# Mutating a minibinder against a ParB/Sulfiredoxin domain-containing protein

The target is a ParB/Sulfiredoxin domain-containing protein from a viral metagenome. Its binding site combines an exposed strand with neighboring helices and loops.

Target sequence: MNESIDSIQTSIALGLFNTKQQAINAHKKAKRVLFPLEYSNNFLDNFRSVRLSSVPYPTKDRQRGQADLDSVEFHRRKLRETGTTEPIWIAQKGNLHILLDGAHRLAAAARENIKQLPAYIVTVKV

Starting 91-residue binder: MSEEEELIELFKNVSKIIVKEFEKGDLEEMLKELSEKFGFKIRERSVQGGNTYVALSNPEYDAEIYLSPSKKMLYVRLFKGDKEFEAWILQ

Structure prediction before any mutation:
Amino acid sequence: MNESIDSIQTSIALGLFNTKQQAINAHKKAKRVLFPLEYSNNFLDNFRSVRLSSVPYPTKDRQRGQADLDSVEFHRRKLRETGTTEPIWIAQKGNLHILLDGAHRLAAAARENIKQLPAYIVTVKV
Amino acid sequence: MSEEEELIELFKNVSKIIVKEFEKGDLEEMLKELSEKFGFKIRERSVQGGNTYVALSNPEYDAEIYLSPSKKMLYVRLFKGDKEFEAWILQ
Repeated sequence: MNESIDSIQTSIALGLFNTKQQAINAHKKAKRVLFPLEYSNNFLDNFRSVRLSSVPYPTKDRQRGQADLDSVEFHRRKLRETGTTEPIWIAQKGNLHILLDGAHRLAAAARENIKQLPAYIVTVKV
Repeated sequence: MSEEEELIELFKNVSKIIVKEFEKGDLEEMLKELSEKFGFKIRERSVQGGNTYVALSNPEYDAEIYLSPSKKMLYVRLFKGDKEFEAWILQ
């Protein structure tokens, strides 16, 4: 299983696992699926509101917004050229799906009207 | 404990409340618990791009919550200075 240091760190920061080793073990057991993006338009609108909002924020928010835009455009080009992306990482806890890694890939997919993306699903015990 | 470790620990506890109340669709209880348990006060509450937006702060940290109109998507961010933790949660 390819490691996803960002995904493991995010899952720990969210408190989904009690120990780092539990998070690592869960990531090793992750299943690769084609994840449907039926909510991708809502994600793009939410992502745009969060990252490109006109609401005043600390001085870093504008720089974050431009970097997010650049990353989304990079992934849009990759999708146009190849039809896919590196798998995103999603924790599944009961009915919840929690994005661990791949926000820019999701935003890019929504802009390219892609119906599904490869994803690794990390199961969180309920 | 370092400042980053304190922020991670806070994010874990905030996330537990957010996940619980998001599953119920109960933003008001979510905000009440964040206030009671961590001292967060609402700095702004508005509609941003169709989403409900809430900015919160306590003496040490800032937080942001976006909730989609369908209540099927939530974004949370907890930050101080250059350090932040964030999550997108879908149901």

The site includes the target's strand around Leu96 to Leu99, a helix end at Ala13 and Leu14, and the stretch from Tyr39 to Arg51, with Arg64 nearby. All structures here are computer models, and the effects on binding are predicted from them, not measured.

Each trial is compared with the parent sequence, the best design so far. Mutations carry forward only when they improve on it.

## F11L

What does leucine do in place of Phe11 in the binder's first helix? Predicted affinity falls. Phe11 rests against the target's Ala13 and Leu14, whereas leucine only grazes Ala13 and the binder shifts. The smaller side chain probably cannot cover this nonpolar patch.

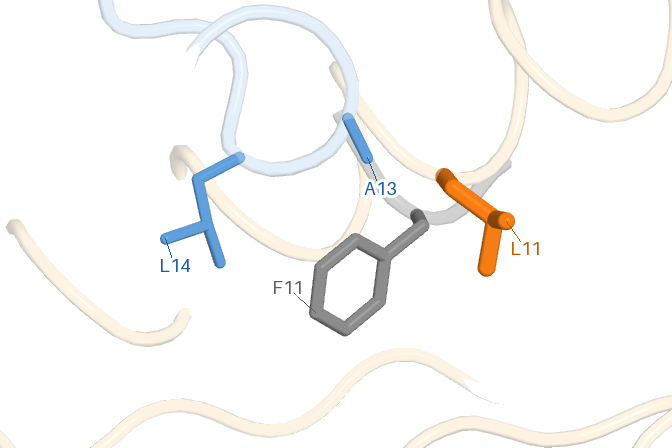
F11L beside target Ala13 and Leu14, with the old side chain gray, the new one orange and target residues blue. In every panel, a dashed line is a polar contact in that particular model; the text follows the consensus of the predictions, so the two can differ.

## F11Y/K12N/Y75F

How do two mutations in that helix fare alongside Y75F in strand 4? Together they are predicted to be harmless. Tyr11 retains the contacts with target Ala13 and Leu14, consistent with an aromatic ring suiting this spot. Asn12 trades lysine's packing against target Gly15 for hydrogen bonds to the backbone there and at Ala13. Phe75 gives up only faint contacts.

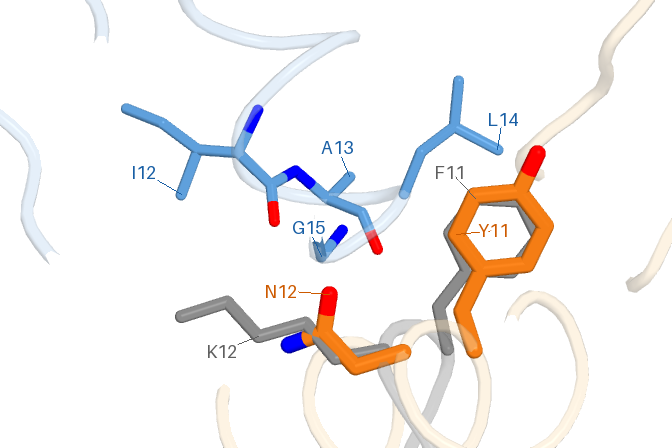
K12N and F11Y with target Ile12, Ala13, Leu14 and Gly15.

## E23Q/E64L

What if the binder loses a negative charge in both helix 1 and strand 3? Predicted binding is essentially unchanged. Gln23 lies against target Leu96 as glutamate did. Leu64 removes a possible repulsion from target Asp61, but makes no lasting contact of its own.

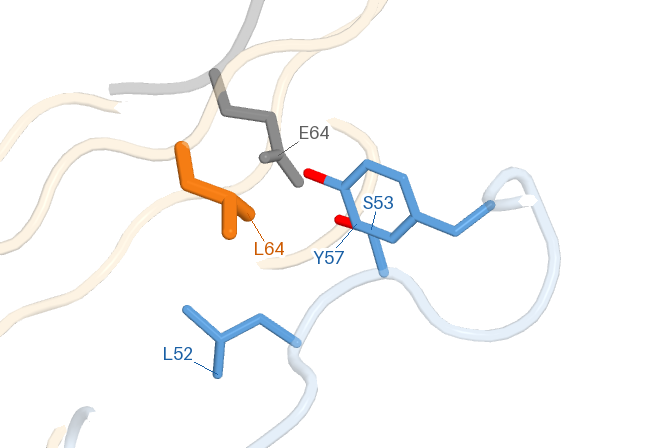
E64L near target Leu52, Ser53 and Tyr57.

## I8V/F79I/L90D

What follows from smaller side chains in helix 1 and strand 4, plus aspartate in strand 5? Predicted affinity falls sharply, and the binder can no longer be placed reliably. In the parent, Ile8 touches target Ala13, Phe79 has no consistent partner, and Leu90 pairs its backbone with target His97. Aspartate is poor at forming strands and may disrupt that pairing, though the other mutations could also be responsible.

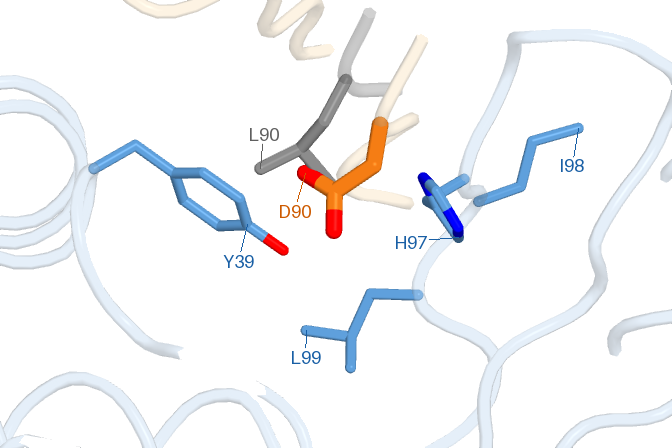
L90D, laid onto the parent's pose, with target Tyr39, His97, Ile98 and Leu99.

## W88F

Does a smaller ring at position 88, in strand 5, matter? It is predicted to be harmless. Trp88 sits among the target's Phe47, Arg51, Leu99 and Ala103. With phenylalanine, the binder moves and the ring meets Phe43, Leu44 and Leu99. The backbone hydrogen bond to Leu99 survives, and either aromatic seems to find enough hydrophobic surface.

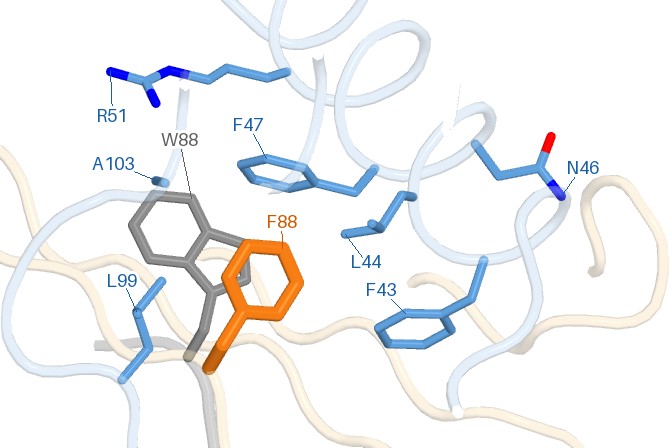
W88F among target Phe43, Leu44, Asn46, Phe47, Arg51, Leu99 and Ala103.

## F79Y/E84D

How does the binder respond to conservative mutations in strands 4 and 5? Predicted affinity stays about level. Neither ring at position 79 engages the target consistently. Asp84 keeps glutamate's salt bridge to target Arg64, suggesting that either acid can reach this flexible partner.

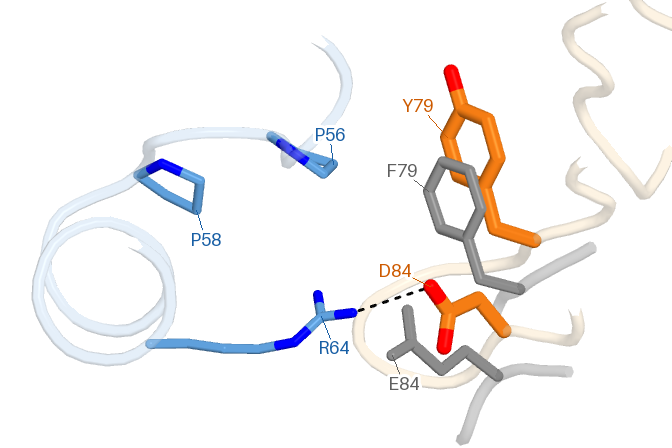
E84D and F79Y with target Pro56, Pro58 and Arg64.

## G49L/M73D/L90F

What comes of combining a loop mutation with one each in strands 4 and 5? Predicted affinity rises, and this becomes the parent sequence. Gly49 only brushes target Ser49, while leucine settles against target Asn46. Position 73 moves from Asn46 to target Phe43. Phe90 keeps the backbone pairing with target His97 and extends to Tyr39 and Leu106.

The binder also repositions, bringing its Asn51 to target Phe43, its Tyr75 to target Phe47, and its Gln48 into a hydrogen bond with target Asn46. Added nonpolar burial plausibly helps, but the trial does not separate the mutations.

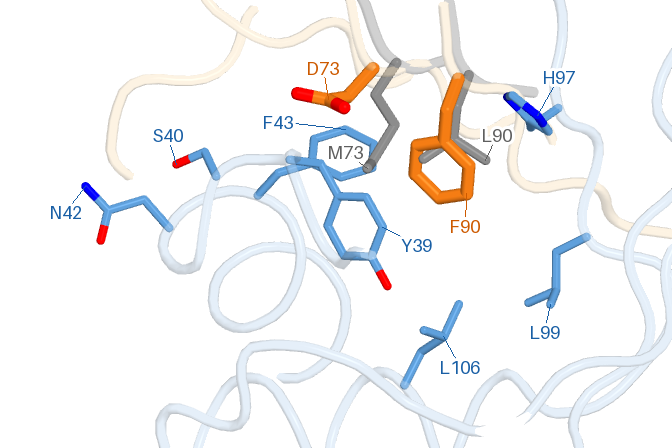
L90F and M73D with target Tyr39, Ser40, Asn42, Phe43, His97, Leu99 and Leu106.

## E23V/N51W

What happens with valine in helix 1 and tryptophan in strand 2? Predicted binding is much weaker. Val23 still meets target Leu96 and Trp51 still meets target Phe43, but the binder's Phe22 loses Leu96 and its Arg77 approaches the similarly charged target Arg64. Tryptophan may be too bulky, or valine may unsettle the helix; the contacts do not decide between them.

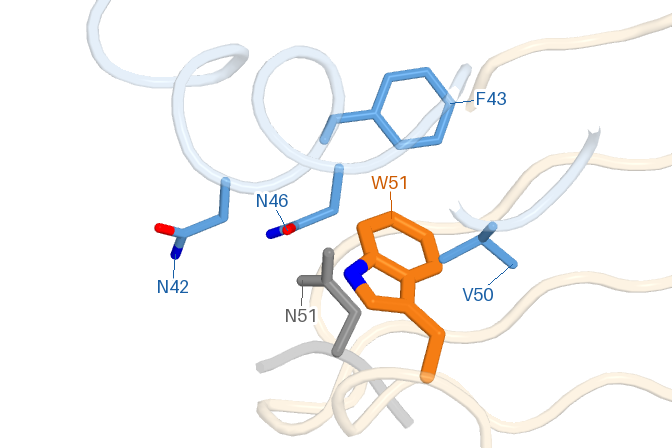
N51W with target Asn42, Phe43, Asn46 and Val50.

## Y66E

What is the effect of an acid replacing Tyr66 in strand 3? Predicted affinity hardly moves. The ring's contact with target Val50 gives way to a hydrogen bond with the backbone of target Asp61. As the binder resettles, its Leu49 leaves target Asn46 and its Ser68 bonds to target Asn42, so gains and losses may cancel.

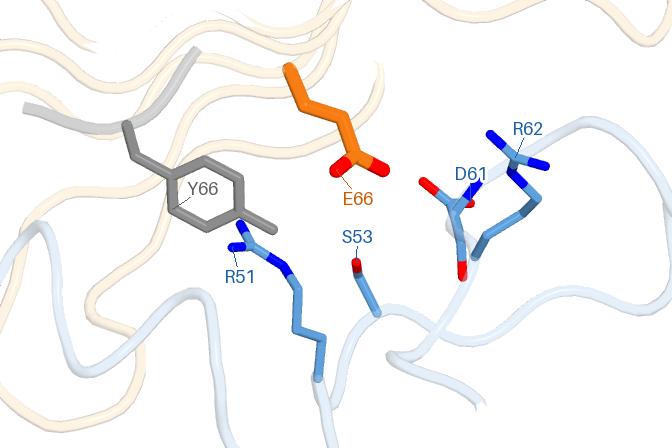
Y66E with target Arg51, Ser53, Asp61 and Arg62, the old binder laid onto the new pose.

## E86L

How does leucine compare with Glu86 in strand 5? It is predicted to be very harmful. Glutamate forms a salt bridge with target Arg51, which leucine scarcely reaches. The binder's Arg77 also ends up near target Arg64. The acid probably both pairs with the target and offsets positive charge in an arginine-rich region.

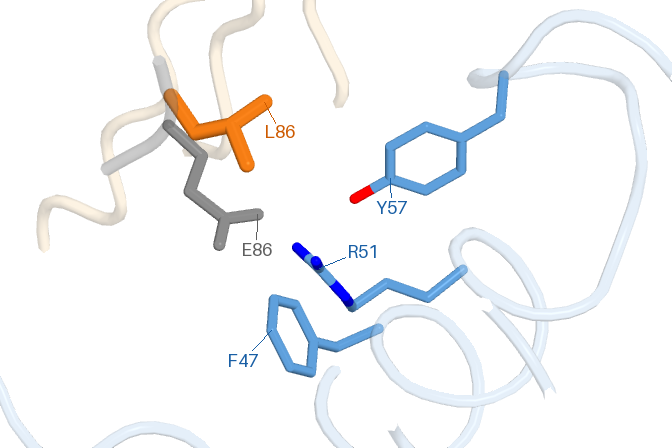
E86L with target Phe47, Arg51 and Tyr57.

## F22K/Y75F/E84K

What do lysines in helix 1 and strand 5 do when combined with Y75F? Predicted binding is weaker. Lys22 nearly loses the contact that phenylalanine makes with target Leu96. Phe75 touches target Phe43 and Phe47 but cannot keep tyrosine's hydrogen bond to target Arg51. Lys84 forfeits salt bridges to target Arg51 and Arg64. Any of these losses could contribute, and new salt bridges elsewhere do not compensate.

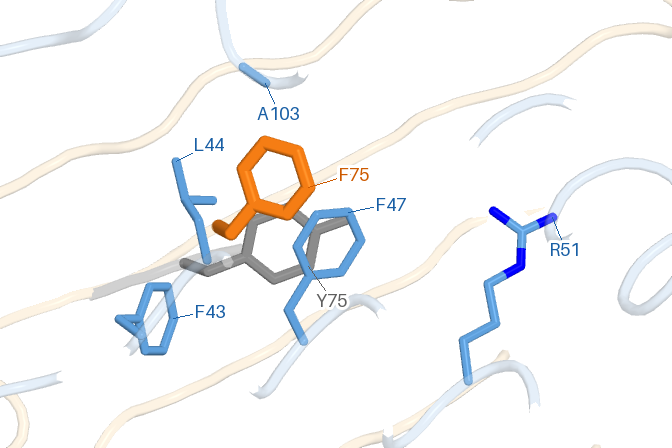
Y75F with target Phe43, Leu44, Phe47, Arg51 and Ala103.

## E44Y

What does tyrosine bring to position 44 in strand 1? Predicted affinity drops steeply. Glu44 has no regular target partner, and tyrosine just skims target Ser54. The binder shifts, placing its Glu64 near target Asp61 and breaking the bridge from its Glu84 to target Arg51. These changes do not readily explain so large a drop.

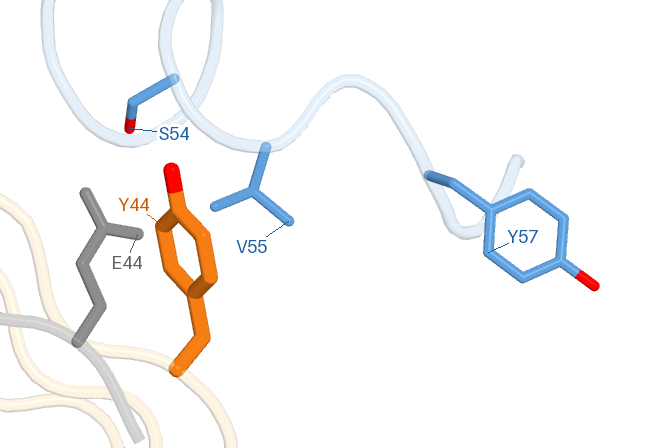
E44Y near target Ser54, Val55 and Tyr57.

## D82K

What if the charge at loop position 82 is reversed? The mutation is predicted to be harmful. Asp82 lies at the fringe of target Arg64, while lysine lies against target Lys60. Putting a positive charge beside these basic residues is a likely cost.

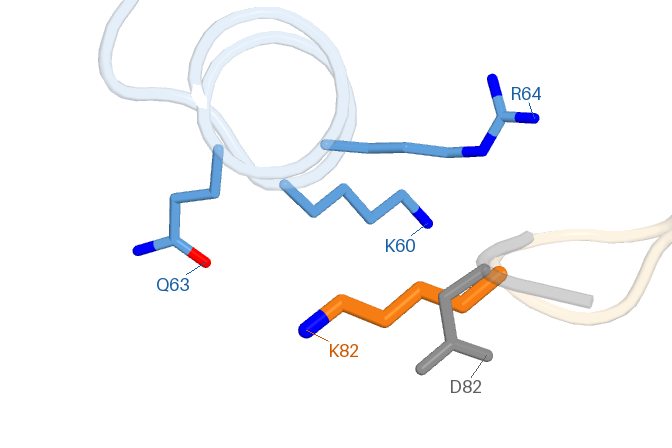
D82K with target Lys60, Gln63 and Arg64.

## S68M

How does methionine fare in place of the loop residue Ser68? Predicted binding becomes far weaker. Serine fits against target Phe43, but methionine contacts target Asn46 instead. The binder moves, its Leu49 leaves Asn46, and its Asn51 leaves Phe43. There seems to be too little room for a long side chain.

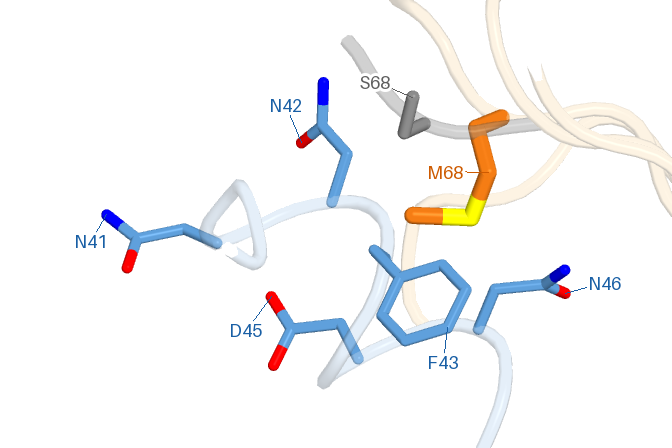
S68M with target Asn41, Asn42, Phe43, Asp45 and Asn46.

## Y66L/R77E/E86Q

What results from mutating strands 3, 4 and 5 together? Predicted affinity declines. Glu77 replaces an arginine close to target Arg51 and forms a salt bridge with target Arg64. However, Gln86 exchanges its Arg51 salt bridge for a hydrogen bond to Arg64, and Leu66 loses target Val50. The result agrees with E86L in favoring an acid at 86, without isolating that effect.

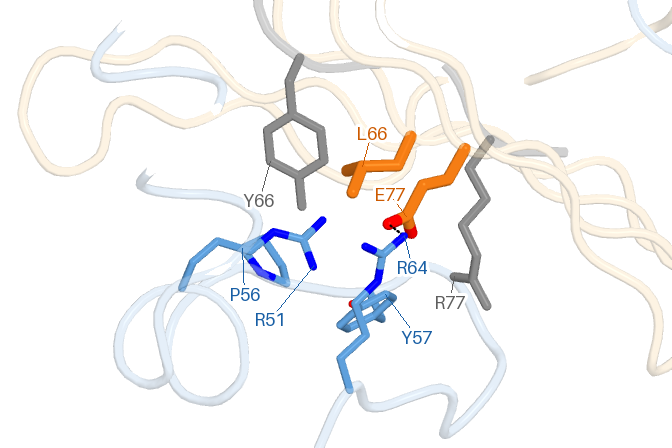
Y66L and R77E with target Arg51, Pro56, Tyr57 and Arg64, the old binder laid onto the new pose.

## D73M

What happens when position 73 returns to methionine? Predicted binding is stronger, making this the parent sequence. Aspartate touches only target Phe43, whereas methionine spreads across Tyr39, Ser40 and Phe43. A flexible nonpolar chain likely suits these rings better than a charge. The earlier gain therefore probably came from G49L, L90F or both.

The binder's Gln48 hydrogen bond and its Glu84 bridge to target Arg51 both disappear here, so neither looks essential.

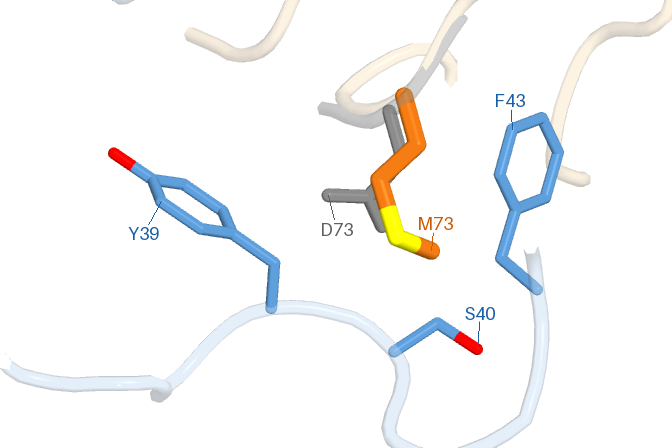
D73M with target Tyr39, Ser40 and Phe43.

## V19Y/E64K/E86F

How do aromatics in helix 1 and strand 5 combine with lysine in strand 3? They are predicted to be severely harmful, and no dependable complex emerges. In this parent, Val19 lightly touches target Leu96, and neither glutamate holds a steady contact. Crowding by tyrosine or lost negative charge could be the cause, but there are no new contacts to judge from.

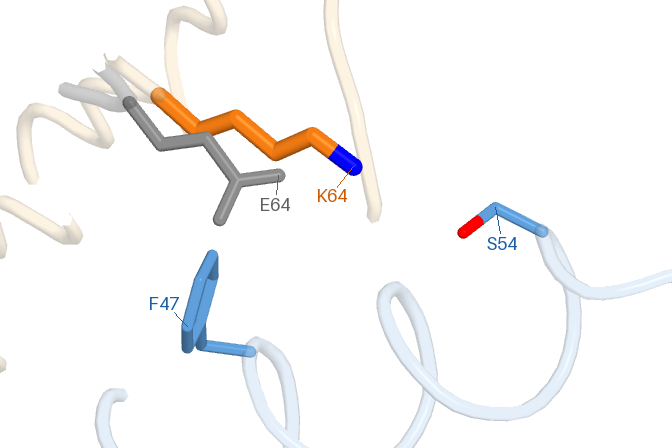
E64K, laid onto the parent's pose, near target Phe47 and Ser54.

## V19M/L74I

What do two hydrophobic mutations, in helix 1 and strand 4, accomplish? They are predicted to be helpful and are kept. Where valine hardly reaches target Leu96, Met19 nestles against Leu16, Leu96 and Ile98. Position 74 remains marginal to target Phe43. The binder's Ile89 gains target Leu96, while its Ala87 loses target Leu14. Filling the space at 19 is the likelier explanation, although neither mutation is tried alone.

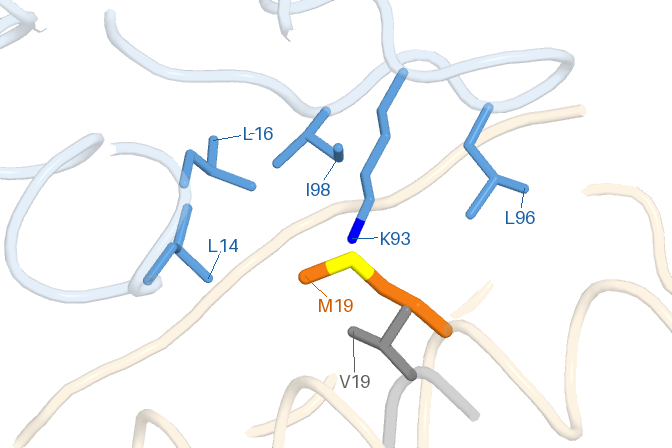
V19M with target Leu14, Leu16, Lys93, Leu96 and Ile98.

## The final design

The best design carries V19M/G49L/L74I/L90F. Its interface is modelled with confidence, and its predicted binding is far stronger than that of the starting binder.

Final sequence: MSEEEELIELFKNVSKIIMKEFEKGDLEEMLKELSEKFGFKIRERSVQLGNTYVALSNPEYDAEIYLSPSKKMIYVRLFKGDKEFEAWIFQ

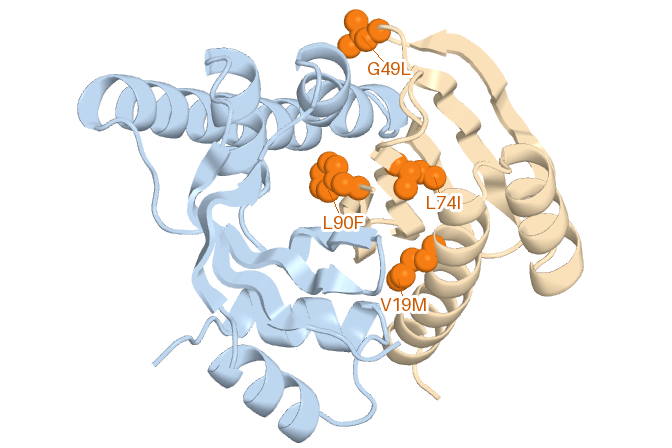
The final complex, with the target pale blue, the binder pale orange and side chains that differ from the start as orange spheres.

## What the predictions favor

The favored binder pairs its strand 5 with the target's strand, using backbone hydrogen bonds from positions 88 and 90 to target Leu99 and His97. Tryptophan or phenylalanine suits 88, and the best designs have phenylalanine at 90, reaching target Tyr39 and Leu106.

Nonpolar side chains surround this pairing. The predictions favor an aromatic at binder position 11 for target Ala13 and Leu14, and methionine at 73 for target Tyr39 and Phe43. With less direct evidence, they support Met19, Phe22 and Ile89 around target Leu96, and Leu49 against target Asn46.

Facing target Arg51 and Arg64, they favor acids, most clearly the binder's Glu86, with glutamate or aspartate at 84. On the binder, they argue against leucine at 11 or 86, lysine at 82, a long side chain at 68 and tyrosine at 44. Asp90, Trp51 and lysines at 22 and 84 also warrant caution, though each appears only alongside other mutations.